The target is a DUF424 family protein from Candidatus Nanopusillus sp.

Target sequence: MRAYINIYESLQGKIITLCDEELLGRTIKQSDMKYNIGEFYKGELVNLSKVDKEFFEDVSSIHAIGKNVIKRLLDIGIINREDLNKVRYIGDVPILLIFYV

Starting nanobody, numbered sequentially along the chain: EVQLVESGGGQVETGGSLRLSCQASGSLDSYTRFAWFRQRPGKEREFVATIYRTLYLTTYGSSVKGRFTISRDNAKSTVYLQMNSLKPEDTAVYYCYARRGGRNSWGQGTQVTVSS

Every structure and effect described here is predicted, and none comes from a binding measurement.

## Variant 1: L55R

Leu55, in the binder's CDR2 loop, rests against target Val46 and Lys50. What effect does L55R have on affinity?

Result: Predicted affinity decreases sharply. The binder no longer settles into a reliable pose, so there are no new contacts to inspect. Arginine probably suits Val46 poorly and brings a positive charge too close to Lys50. The starting design remains the baseline, the best design so far and the one on which the next mutation is made.

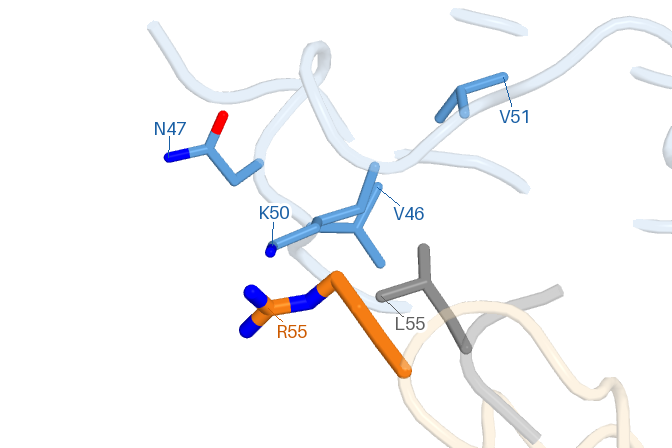
L55R, with the old side chain in gray, the new one in orange, and target Val46, Asn47, Lys50 and Val51 in blue. Dashes in these pictures mark polar contacts in a single prediction; the text goes by what most predictions agree on, which may be fewer bonds.

## Variant 2: T32R

Thr32 in CDR1 touches target Glu54 and Glu57 and hydrogen bonds to the latter. Is T32R enhancing, neutral or detrimental for affinity?

Result: Strongly detrimental, by prediction, and no dependable complex emerges. Arginine looks like a natural partner for two glutamates, but it may be too long for the space threonine occupies. The baseline keeps Thr32.

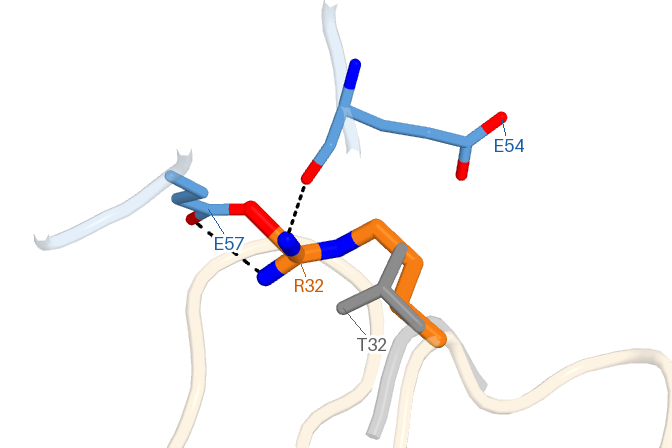
T32R beside target Glu54 and Glu57.

## Variant 3: T54M

Thr54 in CDR2 hydrogen bonds to target Asp52 and lies against both Asp52 and Phe55. Would one expect T54M to bind less well than the baseline?

Result: Yes, much weaker binding is expected. Methionine touches target Val51 and Phe55 but gives up Asp52. Elsewhere, binder Arg53 gains a salt bridge to target Glu54, and binder Tyr52 stops packing against target Lys14. Hydrophobic contact apparently cannot replace a small hydrogen-bonding group here, and Thr54 stays.

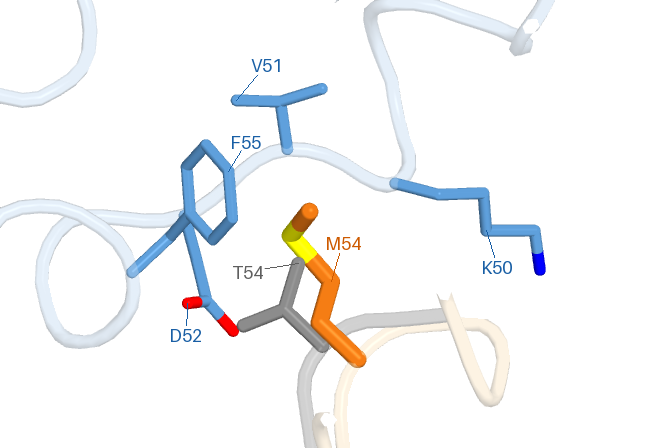
T54M among target Lys50, Val51, Asp52 and Phe55.

## Variant 4: Y52S

Tyr52 in CDR2 contacts target Ile7, Lys14 and Phe55, and hydrogen bonds to Glu9 and Lys14. Is binding preserved, improved or reduced after Y52S?

Result: Predicted binding is greatly reduced. Serine only grazes Ile7 and Phe55, and the binder shifts. Among other rearrangements, binder Thr32 moves its hydrogen bond from target Glu57 to Asp58, and binder Thr54 loses its bond to target Asp52. Serine retains a hydroxyl but likely lacks the reach to place it and the bulk to fill the site. Tyr52 is retained.

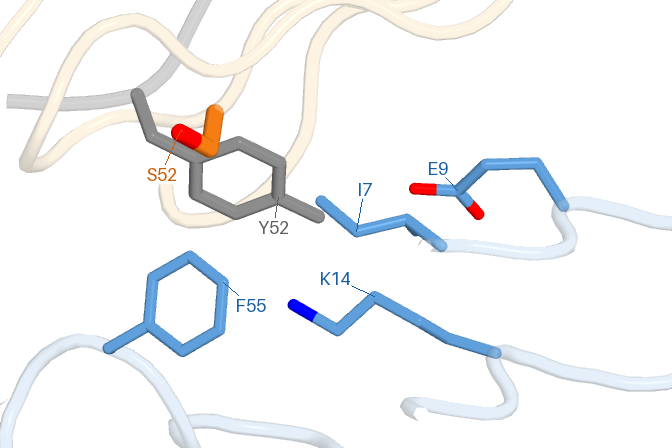
Y52S with target Ile7, Glu9, Lys14 and Phe55.

## Variant 5: R33G

Arg33 in CDR1 forms a salt bridge with target Glu9. What happens to binding in the R33G variant?

Result: It is predicted to fall steeply. Glycine makes no lasting contact. Binder Arg99 takes up a salt bridge with Glu9 while losing the one with target Glu57, and new contacts from binder Arg53 and Gly102 do not rescue the design. This acidic surface seems to need both Arg33 and Arg99, and glycine may also loosen the loop. The baseline is unchanged.

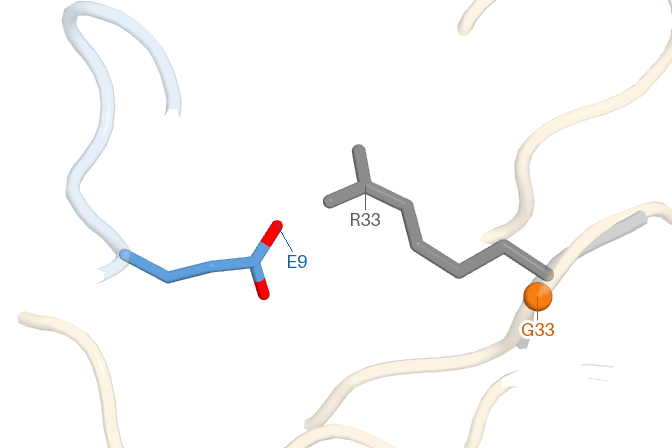
R33G next to target Glu9.

## Variant 6: L55I

Binder Leu55 sits against target Val46 and Lys50, and isoleucine has the same atoms differently arranged. Is L55I worth pursuing for binding?

Result: No, it is predicted to bind far worse. The binder cannot be placed with confidence, so contacts offer no explanation. Isoleucine branches closer to the backbone, which may disturb the loop or its fit against Val46. Hydrophobicity alone appears insufficient, and Leu55 stays.

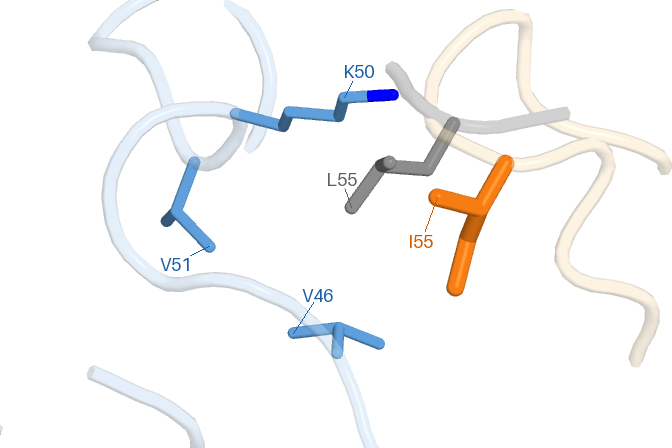
L55I near target Val46, Lys50 and Val51.

## Variant 7: T54N

Binder Thr54 touches target Phe55 and Asp52, with a hydrogen bond to the aspartate. How does T54N affect affinity?

Result: Computed affinity decreases. Asparagine still touches both residues but loses the Asp52 hydrogen bond, bonding instead to the backbone of target Lys50 and, through its own backbone, to target Glu54. Some contacts appear elsewhere, while binder Thr59 loses its bond to the target Ile7 backbone. A compact polar residue seems less disruptive than methionine, though threonine's geometry probably fits best. The mutation is dropped.

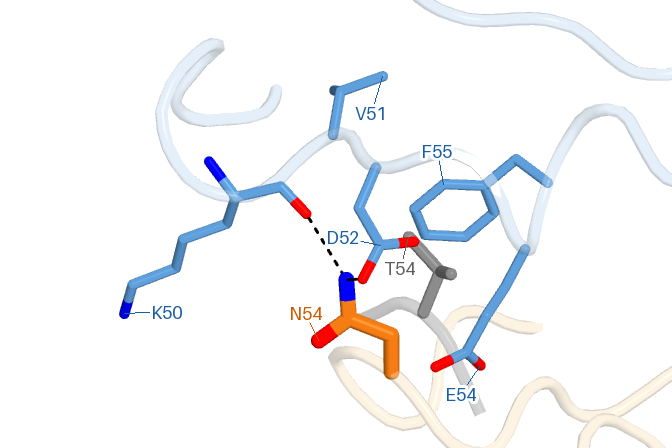
T54N with target Lys50, Val51, Asp52, Glu54 and Phe55.

## Variant 8: T59H

Thr59 in CDR2 lies along a target strand, touching Ile7 and Glu9 and hydrogen bonding to the Ile7 backbone. Should T59H be classed as enhancing, neutral or detrimental?

Result: Detrimental to predicted affinity. Histidine keeps both interactions with Ile7 but loses Glu9, while binder Arg53 gains a salt bridge to target Glu54. These modest changes do not clearly explain the decline. The baseline stands.

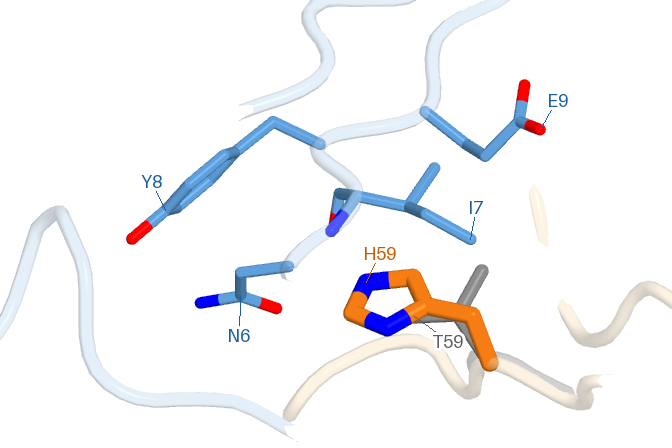
T59H alongside target Asn6, Ile7, Tyr8 and Glu9.

## Variant 9: L57R

Leu57 in CDR2 nestles against target Glu44 and Phe55. Should we anticipate weaker binding from L57R than from the baseline?

Result: Yes, far weaker binding is predicted, with no trustworthy bound arrangement. Although Glu44 offers an opposite charge, the site also includes the ring of Phe55, where a long, charged side chain is probably hard to accommodate. Leu57 is kept.

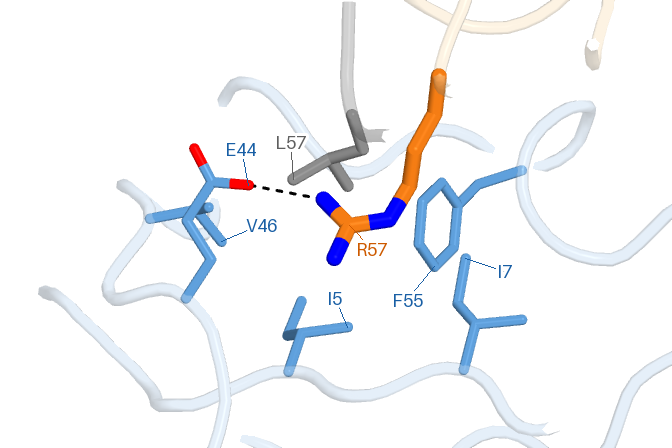
L57R among target Ile5, Ile7, Glu44, Val46 and Phe55.

## Variant 10: T50N

Thr50 in CDR2 touches target Glu9. Does T50N preserve, improve or reduce binding?

Result: It greatly reduces modelled binding, and the binder's placement becomes uncertain. One possibility is that the larger, more polar amide disturbs the area where binder Arg33 and Tyr52 engage Glu9. The mutation is not carried forward.

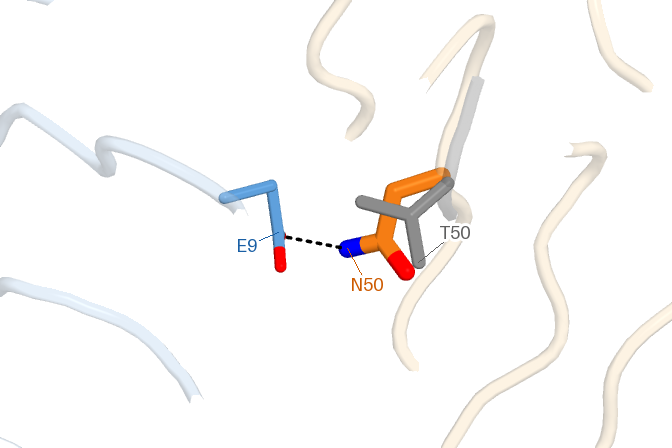
T50N beside target Glu9.

## Variant 11: T32I

Binder Thr32 lies against target Glu54 and Glu57, hydrogen bonding to Glu57. What becomes of binding with T32I?

Result: It is expected to drop substantially. Isoleucine touches both glutamates but makes no hydrogen bond, and binder Thr54 loses its packing against target Asp52. Together with T32R, this suggests that the position needs a side chain that is both small and polar. Thr32 remains.

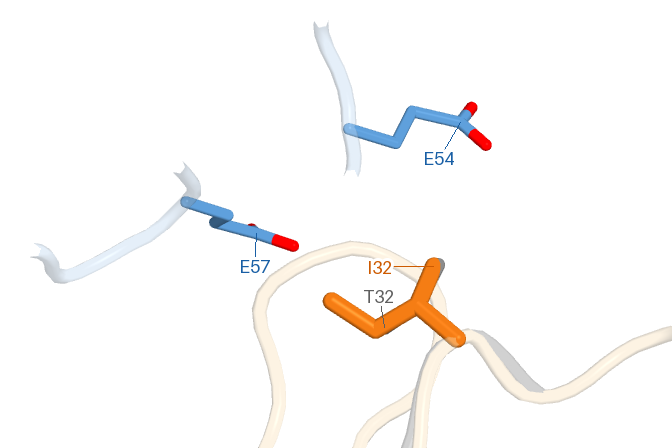
T32I with target Glu54 and Glu57.

## Variant 12: Y52W

Binder Tyr52 meets target Ile7, Lys14 and Phe55 and makes hydrogen bonds to Glu9 and Lys14. Is Y52W worth taking further?

Result: No, its predicted binding is much worse, and no convincing pose is found. Tryptophan is aromatic too, but it is bulkier and lacks the hydroxyl. Since serine also fares badly, the site probably depends on tyrosine's combination of ring size and polar tip. The baseline keeps Tyr52.

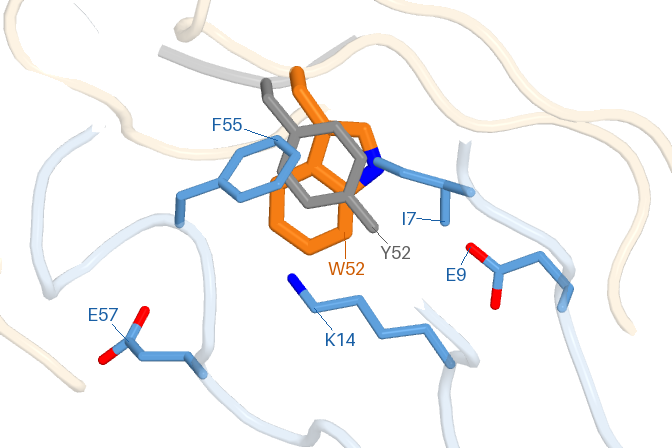
Y52W among target Ile7, Glu9, Lys14, Phe55 and Glu57.

## Variant 13: T59Y

Binder Thr59 contacts target Ile7 and Glu9 and bonds to the Ile7 backbone. What is the effect of T59Y on affinity?

Result: Predicted affinity increases, and T59Y becomes the new baseline. Tyrosine hydrogen bonds to the backbone of target Ile5 and spreads across Ile5, Asn6, Ile7 and Glu44. Elsewhere, binder Arg53 pairs with target Glu54, binder Leu57 reaches target Val46, and binder Arg99 settles against target Asp58, although binder Tyr52 loses its packing with target Lys14. Tyrosine may help by covering more of the strand while still offering its backbone a hydroxyl, though that does not show that the ring is required.

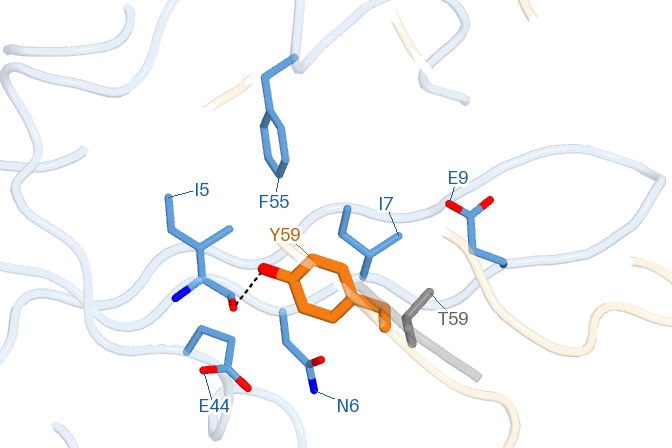
T59Y with target Ile5, Asn6, Ile7, Glu9, Glu44 and Phe55.

## Variant 14: L55G

In the T59Y baseline, binder Leu55 still leans on target Val46 and Lys50. Is L55G an enhancing, neutral or detrimental mutation?

Result: Highly detrimental to computed affinity. Glycine has no stable contact with the target, and binder Leu57 loses touch with target Glu44. Removing the side chain probably leaves Val46 less well covered and makes the loop more flexible. Leu55 is retained.

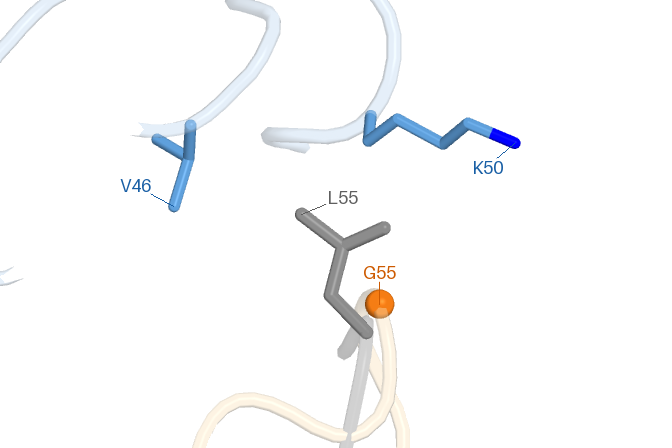
L55G near target Val46 and Lys50.

## Variant 15: Y59S

Binder Tyr59 covers target Ile5, Asn6, Ile7 and Glu44 and bonds to the Ile5 backbone. Would one expect Y59S to bind less well than the baseline?

Result: No, comparable binding is expected. Serine touches only Ile7 and bonds to its backbone. Binder Thr32 loses its contact with target Glu54 and its bond to Glu57, but a potentially repulsive approach between binder Arg33 and target Lys14 also disappears. These changes may offset one another, although the contacts do not fully explain why serine matches tyrosine when threonine does not. With no clear gain, Tyr59 stays.

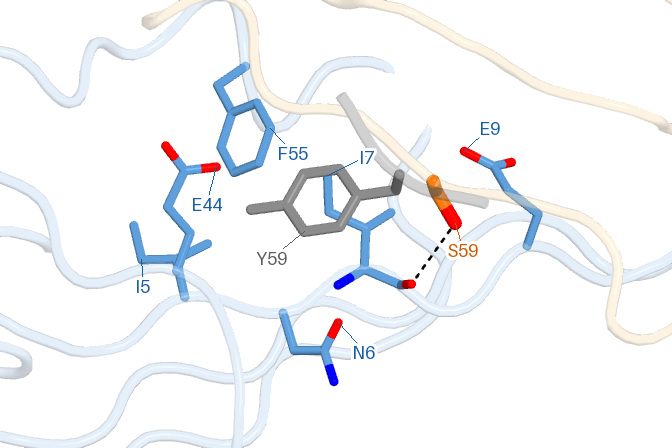
Y59S beside target Ile5, Asn6, Ile7, Glu9, Glu44 and Phe55.

## Variant 16: L57Y

Binder Leu57 now touches target Glu44, Val46 and Phe55. Is binding preserved, improved or reduced following L57Y?

Result: Markedly reduced in the prediction, which yields no well-defined complex. The rigid ring is probably too large for the space between these residues, so the baseline keeps leucine.

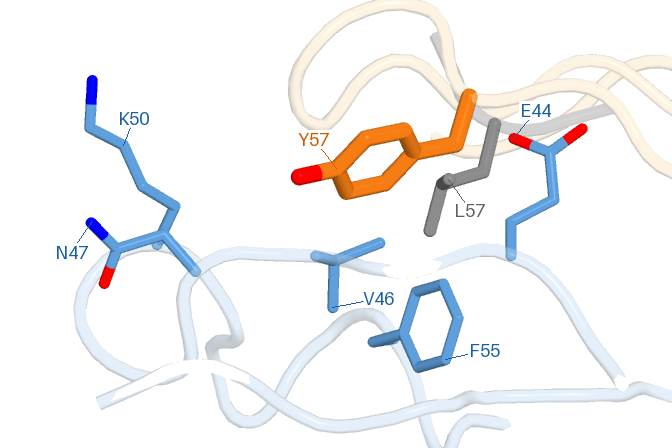
L57Y among target Glu44, Val46, Asn47, Lys50 and Phe55.

## Variant 17: L57M

Binder Leu57 presents a branched side chain to target Glu44, Val46 and Phe55, whereas methionine is unbranched. What happens to binding with L57M?

Result: It is predicted to go down. Methionine keeps Val46 and Phe55 but loses Glu44. Binder Thr54 gains a hydrogen bond to target Glu54 and stops packing against target Asp52. The penalty is milder than for arginine or tyrosine, suggesting that a medium-sized hydrophobic residue suits the site and that leucine's shape fills it better. Leu57 remains.

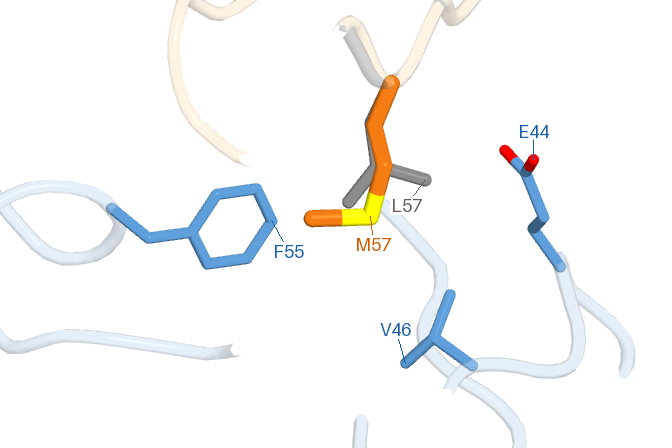
L57M with target Glu44, Val46 and Phe55.

## Variant 18: T50V

Binder Thr50, which touches target Glu9 in the starting design, has no consistent target contact in the current baseline. Valine replaces its hydroxyl with a methyl group. Is T50V worth pursuing?

Result: Yes, it is predicted to bind better, and it joins T59Y in the baseline. Valine only brushes Glu9, while binder Arg33 gains a salt bridge to target Asp58 and binder Thr54 loses its packing against target Asp52. The benefit is probably indirect. Unlike asparagine, valine preserves threonine's compact, branched shape, and its nonpolar surface may help position neighbours such as Arg33.

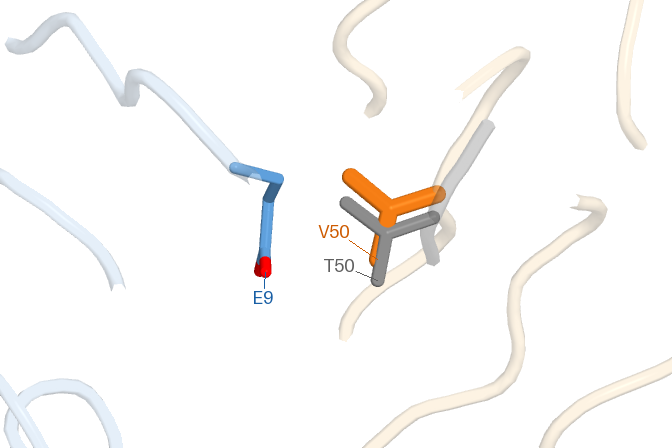
T50V next to target Glu9.

## The resulting design

The best design carries T50V/T59Y. It is predicted to bind far better than the starting nanobody, and its interface is modelled with confidence.

Final sequence: EVQLVESGGGQVETGGSLRLSCQASGSLDSYTRFAWFRQRPGKEREFVAVIYRTLYLTYYGSSVKGRFTISRDNAKSTVYLQMNSLKPEDTAVYYCYARRGGRNSWGQGTQVTVSS

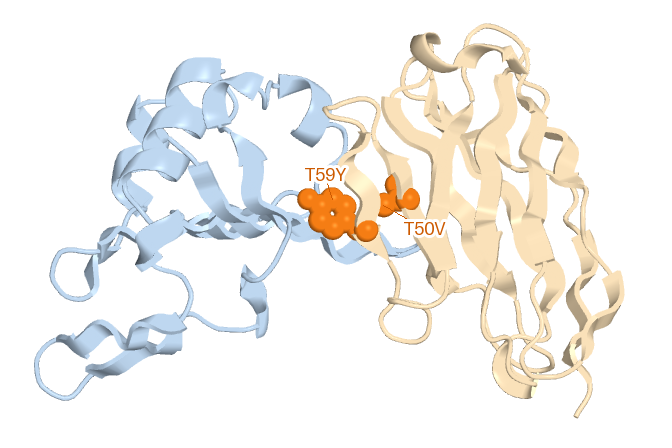
The whole T50V/T59Y complex, with the target in pale blue, the binder in pale orange and the two mutated side chains as orange spheres.

## What this target wants from a binder

The predictions favor a closely fitted CDR2 over the target's hydrophobic Ile7, Val46 and Phe55. Binder position 52 does best with tyrosine, which combines packing with hydrogen bonds to target Glu9 and Lys14. Positions 55 and 57 prefer leucine, even over relatives as close as isoleucine at 55 and methionine at 57.

Around this patch, the target's acidic residues favor small hydrogen-bonding groups and well-placed arginines. In the final model, binder Thr32 bonds to target Glu57 and binder Thr54 to target Glu54. Binder Arg33 pairs with target Glu9 and Asp58, and replacing it with glycine in the starting design is costly. Binder Arg53 and Arg99 add salt bridges, and framework Phe37, Arg45 and Trp106 surround target Leu11, though no variant tests these five.

Binder position 59 favors tyrosine or serine, each bonding to the backbone of the target strand, over threonine or histidine. Position 50 favors small, nonpolar valine, at least alongside Tyr59, and tolerates asparagine poorly.

The predictions argue against adding arginine at binder positions 32, 55 or 57, even where a target glutamate is close. They also disfavor replacing the threonines at 32 and 54 with hydrophobic residues, enlarging the side chains at 52 and 57, and cutting back those at 33, 52 and 55.